Biochemist: Which surface does this 66-residue minibinder cover on its target, the DUF3168 domain-containing protein from Shimia thalassica?

The target is MADGYQDALWLAARDALLADDALAELVGARTYDTPPQSVVFPYVRLGRMEFESDDTDGTLGAIVDFAIVVHTEPPQHGPDNSRIQHAIYKVLHRADERWHPDGYEMTSLEFLTSSTTRDGDRGRRVGRMAFQAKLQPNET

The starting binder is RPPSFEELPERQQRRFRALAERVAGDPELGGITEEDLVRMDPKKLLLIEAALDDDDLDAAEEILRQ

This is the structural model for those sequences.
């Protein structure tokens, strides 16, 4: 039950991220569910997802919290973490106005907050962005 | 104004309490107190959980204090 909502949401979000020209100029096609072991920076990945049923009015609604994680290393004129986060924000924030997961209606998709932290002593950065989606299955 | 802990959905309250128990039981997280968790912005809950899934304890502490 939860897998249907989460899988559909992630596939739609990933496809939207991969299709966005501004993000592609920054990270190419390096948007992953699970990054390869020999990963190239910068890259974007799915982080934690949390599913919650939202059946309060007798529908099969759901709330899905999910993280998008941005990995960068010190630039020699490459994009910084904040530029990549801004591009992701523009793709995902209020995406219910632009696209829906296959099989579901997205009633909202909201950016909640983000934080960027250092990763080790080599100057790498990790940006973590939190989003919340509300979904309902299509009644077909 | 930000919601108080009691105004959060019960499932988020349970996630928050589970996080507090993990912090109390792990000496490597000794830089994070239960008082820190009570005072944090609830929107950061997922970010801290994600950092801990990555075993990035320094990031979890930094996120909490931002």
């Amino acid at each position: 039950m939860a897998d249907g909502y989460q899988d559909a949401l992630w596939l739609a979000a990933r496809d939207a991220l991969l299709a966005d020209d501004a993000l592609a100029e920054l990270v190419g096609a390096r948007t992953y569910d699970t990054p390869p072991q020999s990963v190239v920076f910068p890259y974007v990945r799915l982080g934690r997802m949390e599913f919650e049923s939202d059946d309060t009015d007798g529908t099969l609604g759901a709330i899905v919290d999910f993280a998008i994680v941005v990995h960068t290393e010190p630039p020699q004129h490459g994009p910084d973490n904040s530029r990549i986060q801004h591009a992701i924000y523009k793709v995902l924030h209020r995406a219910d106005e632009r696209w829906h997961p296959d099989g579901y209606e997205m009633t909202s998709l909201e950016f909640l907050t983000s934080s960027t932290t250092r990763d080790g002593d080599r100057g790498r950065r990790v940006g973590r962005m939190a989003f919340q989606a509300k979904l309902q299955p299509n009644e077909t | 104004r930000p919601p108080s802990f009691e105004e959060l959905p019960e499932r988020q309250q349970r996630r928050f309490r589970a996080l507090a128990e993990r912090v109390a039981g792990d000496p490597e997280l000794g830089g994070i107190t239960e008082e820190d968790l009570v005072r944090m912005d609830p929107k950061k809950l997922l970010l801290i959980e994600a950092a801990l899934d990555d075993d990035d304890l320094d990031a979890a502490e930094e996120i909490l204090r931002q």

Structural biologist: It covers a set of strands. Binder helix 3 lies against the target's A67, A130, L112 to S115, and arginines R45, R48 and R128, while helix 4 meets target S115 to T117. All structures and outcomes here are computed predictions, not measurements.

Biochemist: The first mutant has V38A in helix 2 and M40L in a loop. Neither original residue steadily touches the target. What happens?

Structural biologist: Predicted affinity increases, making this the incumbent, the design that later edits build on. Neither new residue makes steady contact, so any effect is probably indirect. Binder E62 gains bonds to target R118, while binder R11 and R15 lose their contacts.

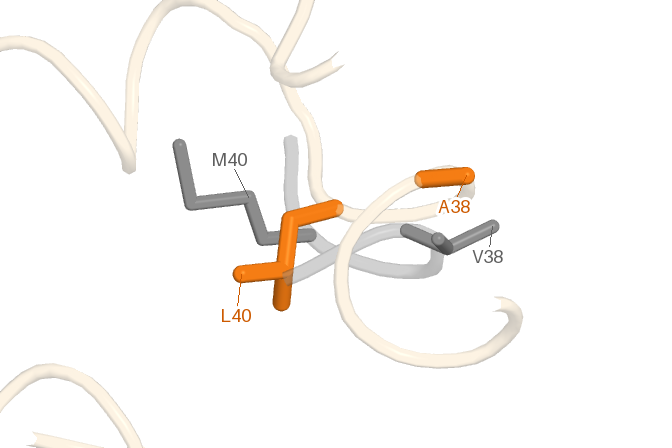
V38A and M40L, with no target residue near enough to draw; close-ups show old side chains gray, new ones orange and target residues blue. The close-ups each come from a single predicted structure, whose polar contacts are dashed; a bond that most other predictions lack is treated as absent in the text.

Biochemist: What about L46Y with L47F in helix 3? L46 touches target D65, and L47 rests on target T113 to S115 and R128.

Structural biologist: The mutant ranks far lower and has no reliable pose. Two adjacent rings may crowd the strands, but their effects cannot be separated.

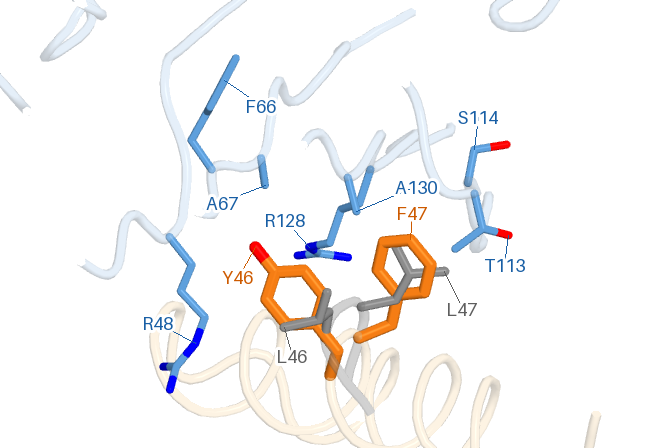
L46Y and L47F with target R48, F66, T113 and R128.

Biochemist: And R15Q in helix 1 with L57Y in helix 4, where neither residue holds a steady contact?

Structural biologist: Predicted affinity is about level, so the incumbent stays. Q15 hydrogen-bonds to target D65, but binder E62 loses target R118, perhaps an even trade.

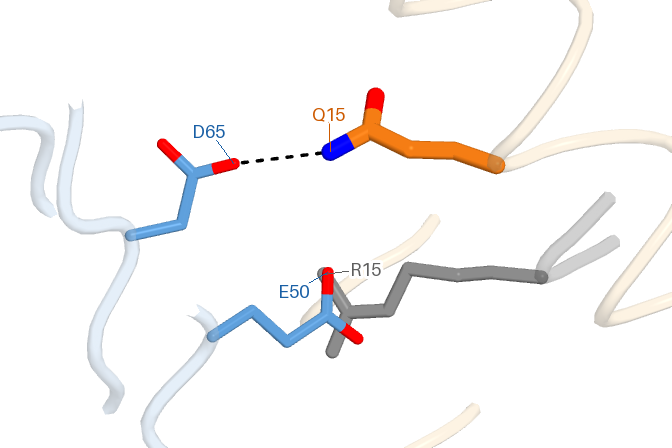
R15Q near target E50 and D65, with the old binder overlaid on the new pose.

Biochemist: Suppose L47F comes with E62R. L47 sits on the strands, while E62 in helix 4 touches target T117 and bonds to the backbone and side chain of target R118.

Structural biologist: That ranks lower. F47 additionally reaches target M129 and A130, but the binder shifts and its D54 loses a salt bridge to target R45. R62 puts a positive charge beside target R118. Either bulk or repulsion could be responsible.

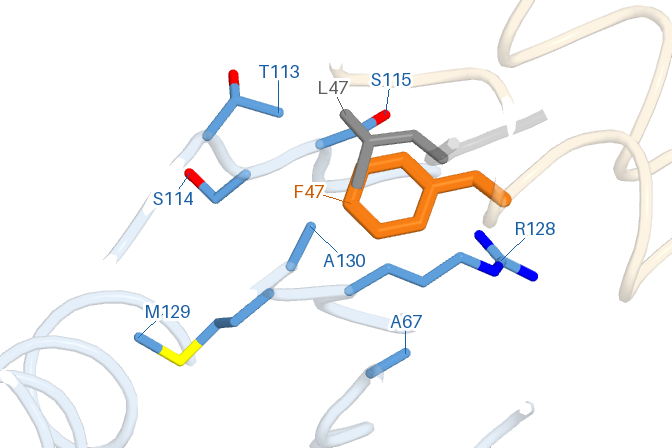
L47F among target T113 to S115 and R128 to A130.

Biochemist: How about L47F with A51Y? Both original residues lean on target R128 from helix 3.

Structural biologist: Predicted affinity decreases sharply, and the binder cannot be placed with confidence. There may be too little room for rings there.

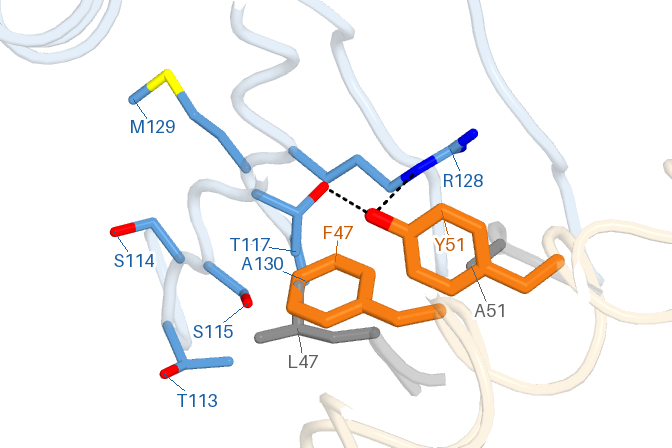
L47F and A51Y with target S115, T117 and R128.

Biochemist: E49D and D53E alter two helix 3 acids that touch target R48, E49 through a salt bridge. Does their length matter?

Structural biologist: The ranking is essentially unchanged, and neither edit is kept. Both still touch target R48 and D49 retains the bridge, suggesting some tolerance, although E53 lies near the like charge of target E50.

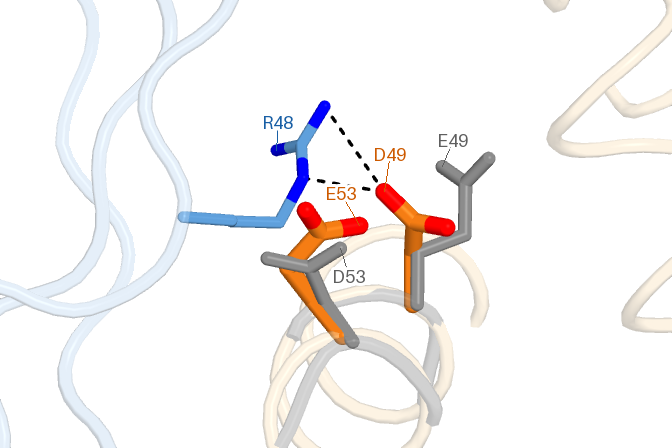
E49D and D53E beside target R48.

Biochemist: Also in helix 3, what do L45K and L46F do? L45 has no steady partner, and L46 touches only target D65.

Structural biologist: Predicted affinity is higher, and both edits enter the incumbent. F46 spreads across target R48, E50, D65, F66, A67 and A130, while K45 makes no steady contact. The ring plausibly fills this patch better, though the lysine may contribute.

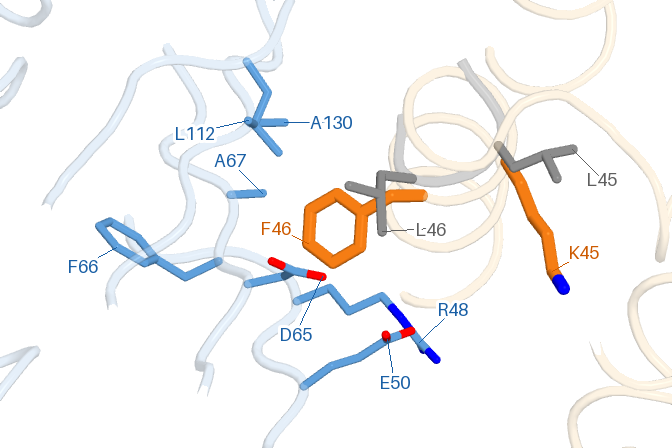
L45K and L46F with target R48, E50, D65 to A67 and A130.

Biochemist: Then take F46L with D56G. F46 covers that patch, and loop residue D56 pairs with target R128, near the acidic target D119.

Structural biologist: It ranks far lower. Leucine misses target F66 and A67, and glycine makes no steady contact. Lost packing, a lost salt bridge and a looser loop could all matter.

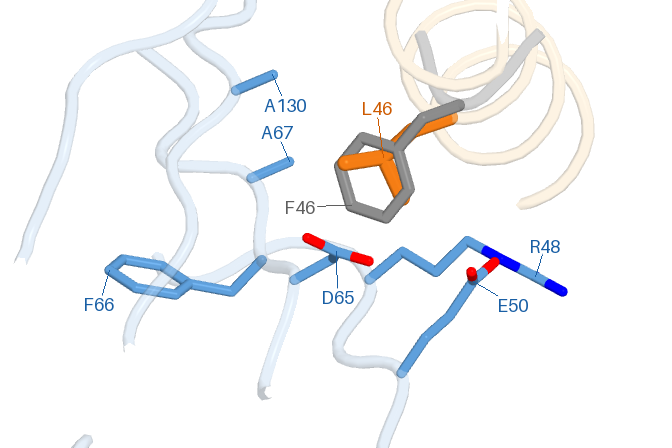
F46L against target R48, D65, F66 and A67.

Biochemist: What of K43L and A51D in helix 3? K43 lies on target L112 and T113, and A51 on target R128.

Structural biologist: Predicted affinity is much lower, with no dependable pose to explain why. An acid near an arginine sounds attractive, but burying a charge where alanine fits may be costly, as may losing the lysine.

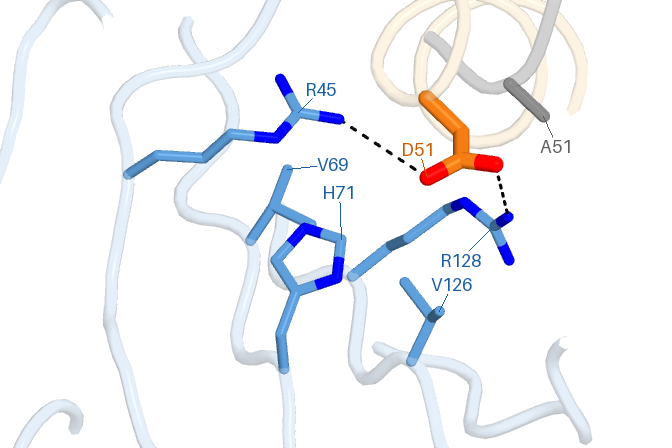
A51D with target R45, V69, H71, V126 and R128.

Biochemist: And F46L with D56A, again replacing the ring on the patch and the loop's salt bridge to target R128?

Structural biologist: This ranks lower. L46 touches only target D65, and A56 just grazes target R128. The loss is milder than with F46L and D56G, perhaps because alanine leaves the loop less flexible than glycine.

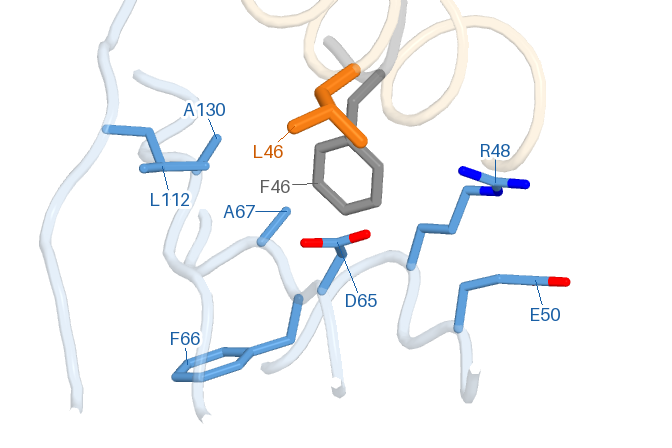
F46L with target D65 to A67, L112 and A130.

Biochemist: L47Q and A51W replace two residues against target R128, with L47 also covering target T113 to S115. How do they fare?

Structural biologist: Predicted affinity decreases greatly, and the placement is uncertain. Glutamine may bury a polar group, and tryptophan may be too large.

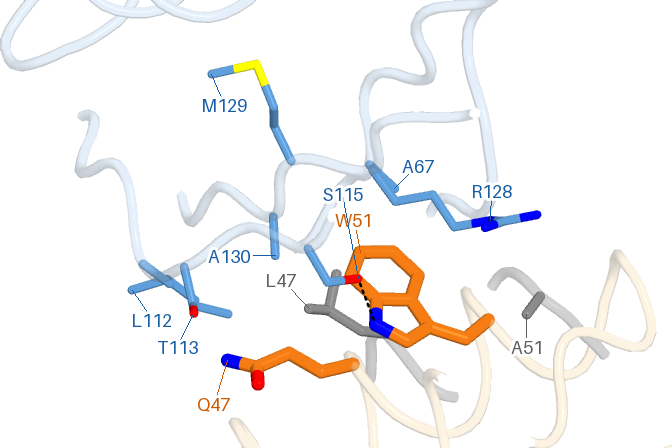
L47Q and A51W near target T113, S115 and R128.

Biochemist: What about D54P and I63Q? D54 bridges to target R45 and R128, and I63 in helix 4 rests on target S115 and T117.

Structural biologist: The mutant ranks far lower, without a trustworthy pose. Proline removes the charge and may distort helix 3, while glutamine gives up a nonpolar contact surface.

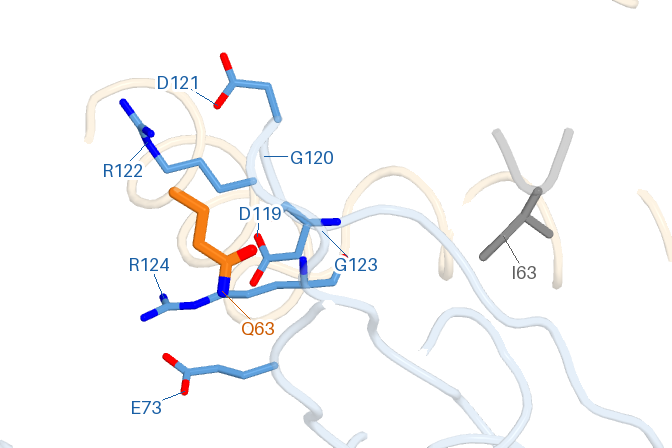
I63Q overlaid on the earlier design's pose, with target E73 and D119 to R124.

Biochemist: Now F46L comes with A59R. F46 covers the patch around target A67, and A59 in helix 4 touches target T117.

Structural biologist: Predicted affinity is far lower, and no clear binding arrangement emerges. Besides the loss of the ring, arginine may not fit in alanine's space.

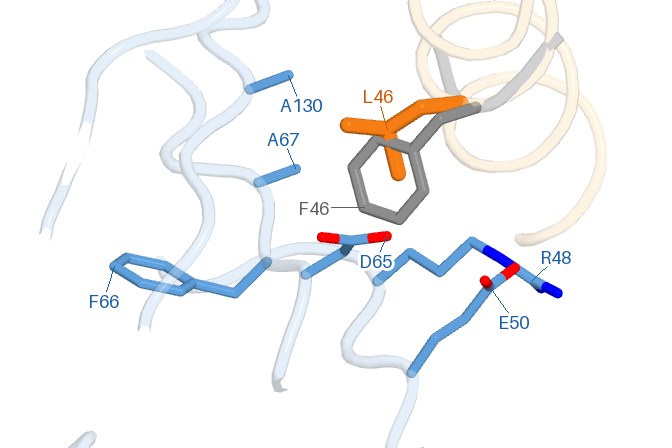
F46L overlaid on the earlier design's pose, with target R48, D65 and A67.

Biochemist: And A51K with D54I? A51 touches target R128, and D54 pairs with that arginine and target R45.

Structural biologist: It ranks much lower, leaving the pose unresolved. Adding a positive charge while removing an acid probably suits those arginines poorly.

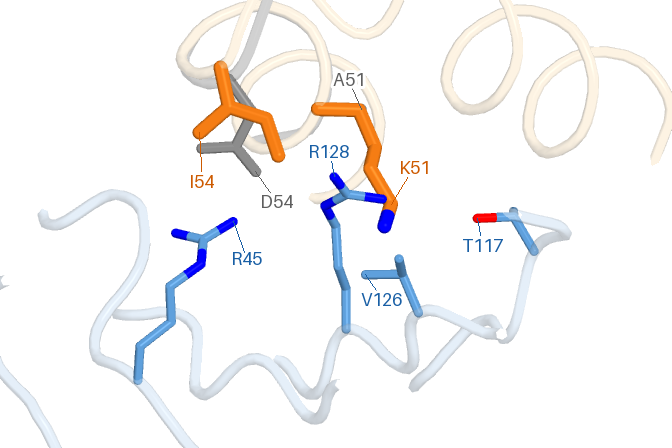
A51K and D54I overlaid on the earlier design's pose, with target R45 and R128.

Biochemist: What happens with R15Q and E49L? R15 has no steady contact. E49 forms a salt bridge with target R48 but sits near target E50.

Structural biologist: Predicted affinity increases, and this becomes the incumbent. L49 still lies against target R48, and Q15 has no steady partner. Removing repulsion from target E50 may outweigh the lost bridge, which would fit the lack of gain when aspartate keeps the charge. Still, neither edit is tested alone.

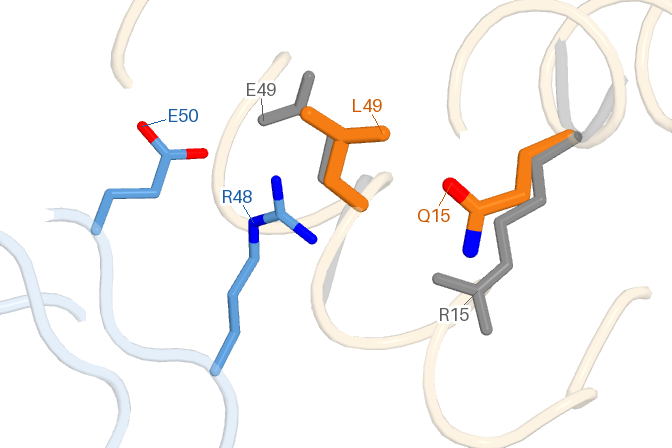
R15Q and E49L with target R48 and E50.

Biochemist: How does F46L do with I63L? F46 spans its patch, and I63 touches target S115 and T117.

Structural biologist: It ranks far lower. L46 keeps only target D65, and L63 scarcely reaches either partner. Both are still hydrophobic, so shape seems to matter.

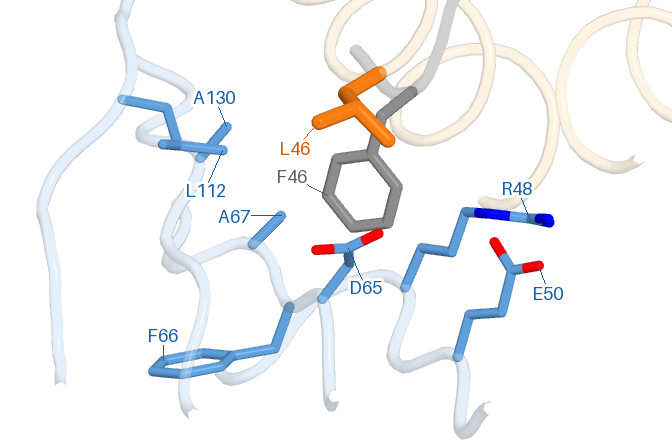
F46L beside target E50, D65, F66 and A130.

Biochemist: And F46V on that same patch, with E62W? E62 touches target T117 and hydrogen-bonds to the backbone of target R118.

Structural biologist: Predicted affinity decreases steeply. V46 misses target E50 and A67, and W62 keeps target T117 but loses the hydrogen bond. Binder L47 and Q66 also lose target S115, suggesting a poorer fit more widely.

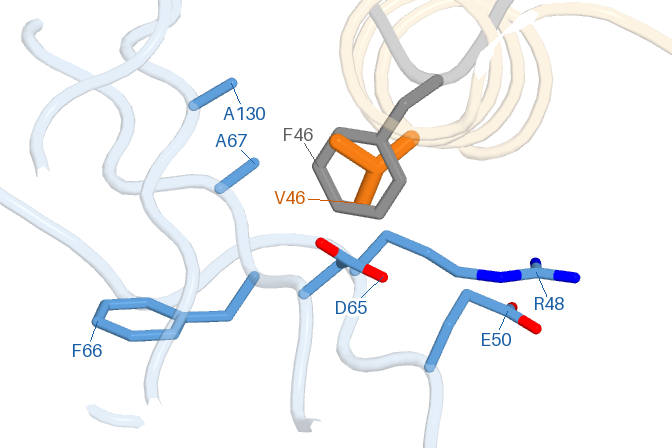
F46V with target R48, E50, D65 to A67 and A130.

Biochemist: Which design is best overall?

Structural biologist: The one carrying R15Q, V38A, M40L, L45K, L46F and E49L. It ranks far higher than the start, with a confidently predicted interface.

Its sequence is RPPSFEELPERQQRQFRALAERVAGDPELGGITEEDLARLDPKKKFLILAALDDDDLDAAEEILRQ

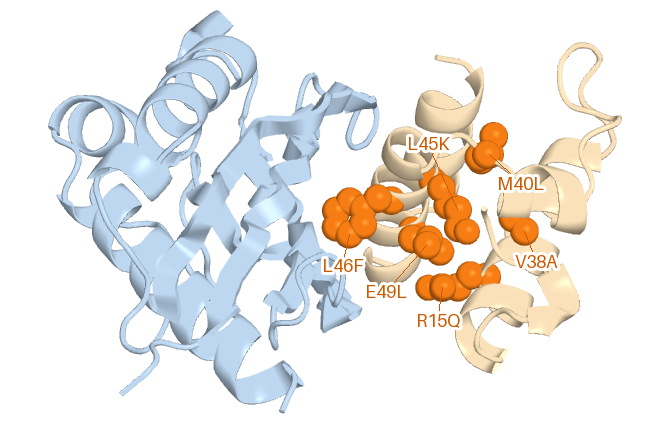
The final complex, with the target pale blue, the binder pale orange and side chains that differ from the start as orange spheres.

Biochemist: So what does this target want from a binder?

Structural biologist: The edits come in pairs, so individual preferences are inferences. On helix 3, the predictions favor phenylalanine at 46 over target F66, A67 and A130, leucine at 47 against target T113 to S115, a small alanine at 51, and an uncharged leucine at 49 along target R48. Around them, binder acids D53, D54 and D56 pair with the target's arginines, and binder K43 covers target L112 and T113. On helix 4, they favor small A59, acidic E62 and branched I63 along target S115 to R118.

They disfavor mutants that shrink binder position 46, put a ring or polar group at 47, add bulk or charge at 51 or 59, replace I63, or remove the acids at 54, 56 and 62.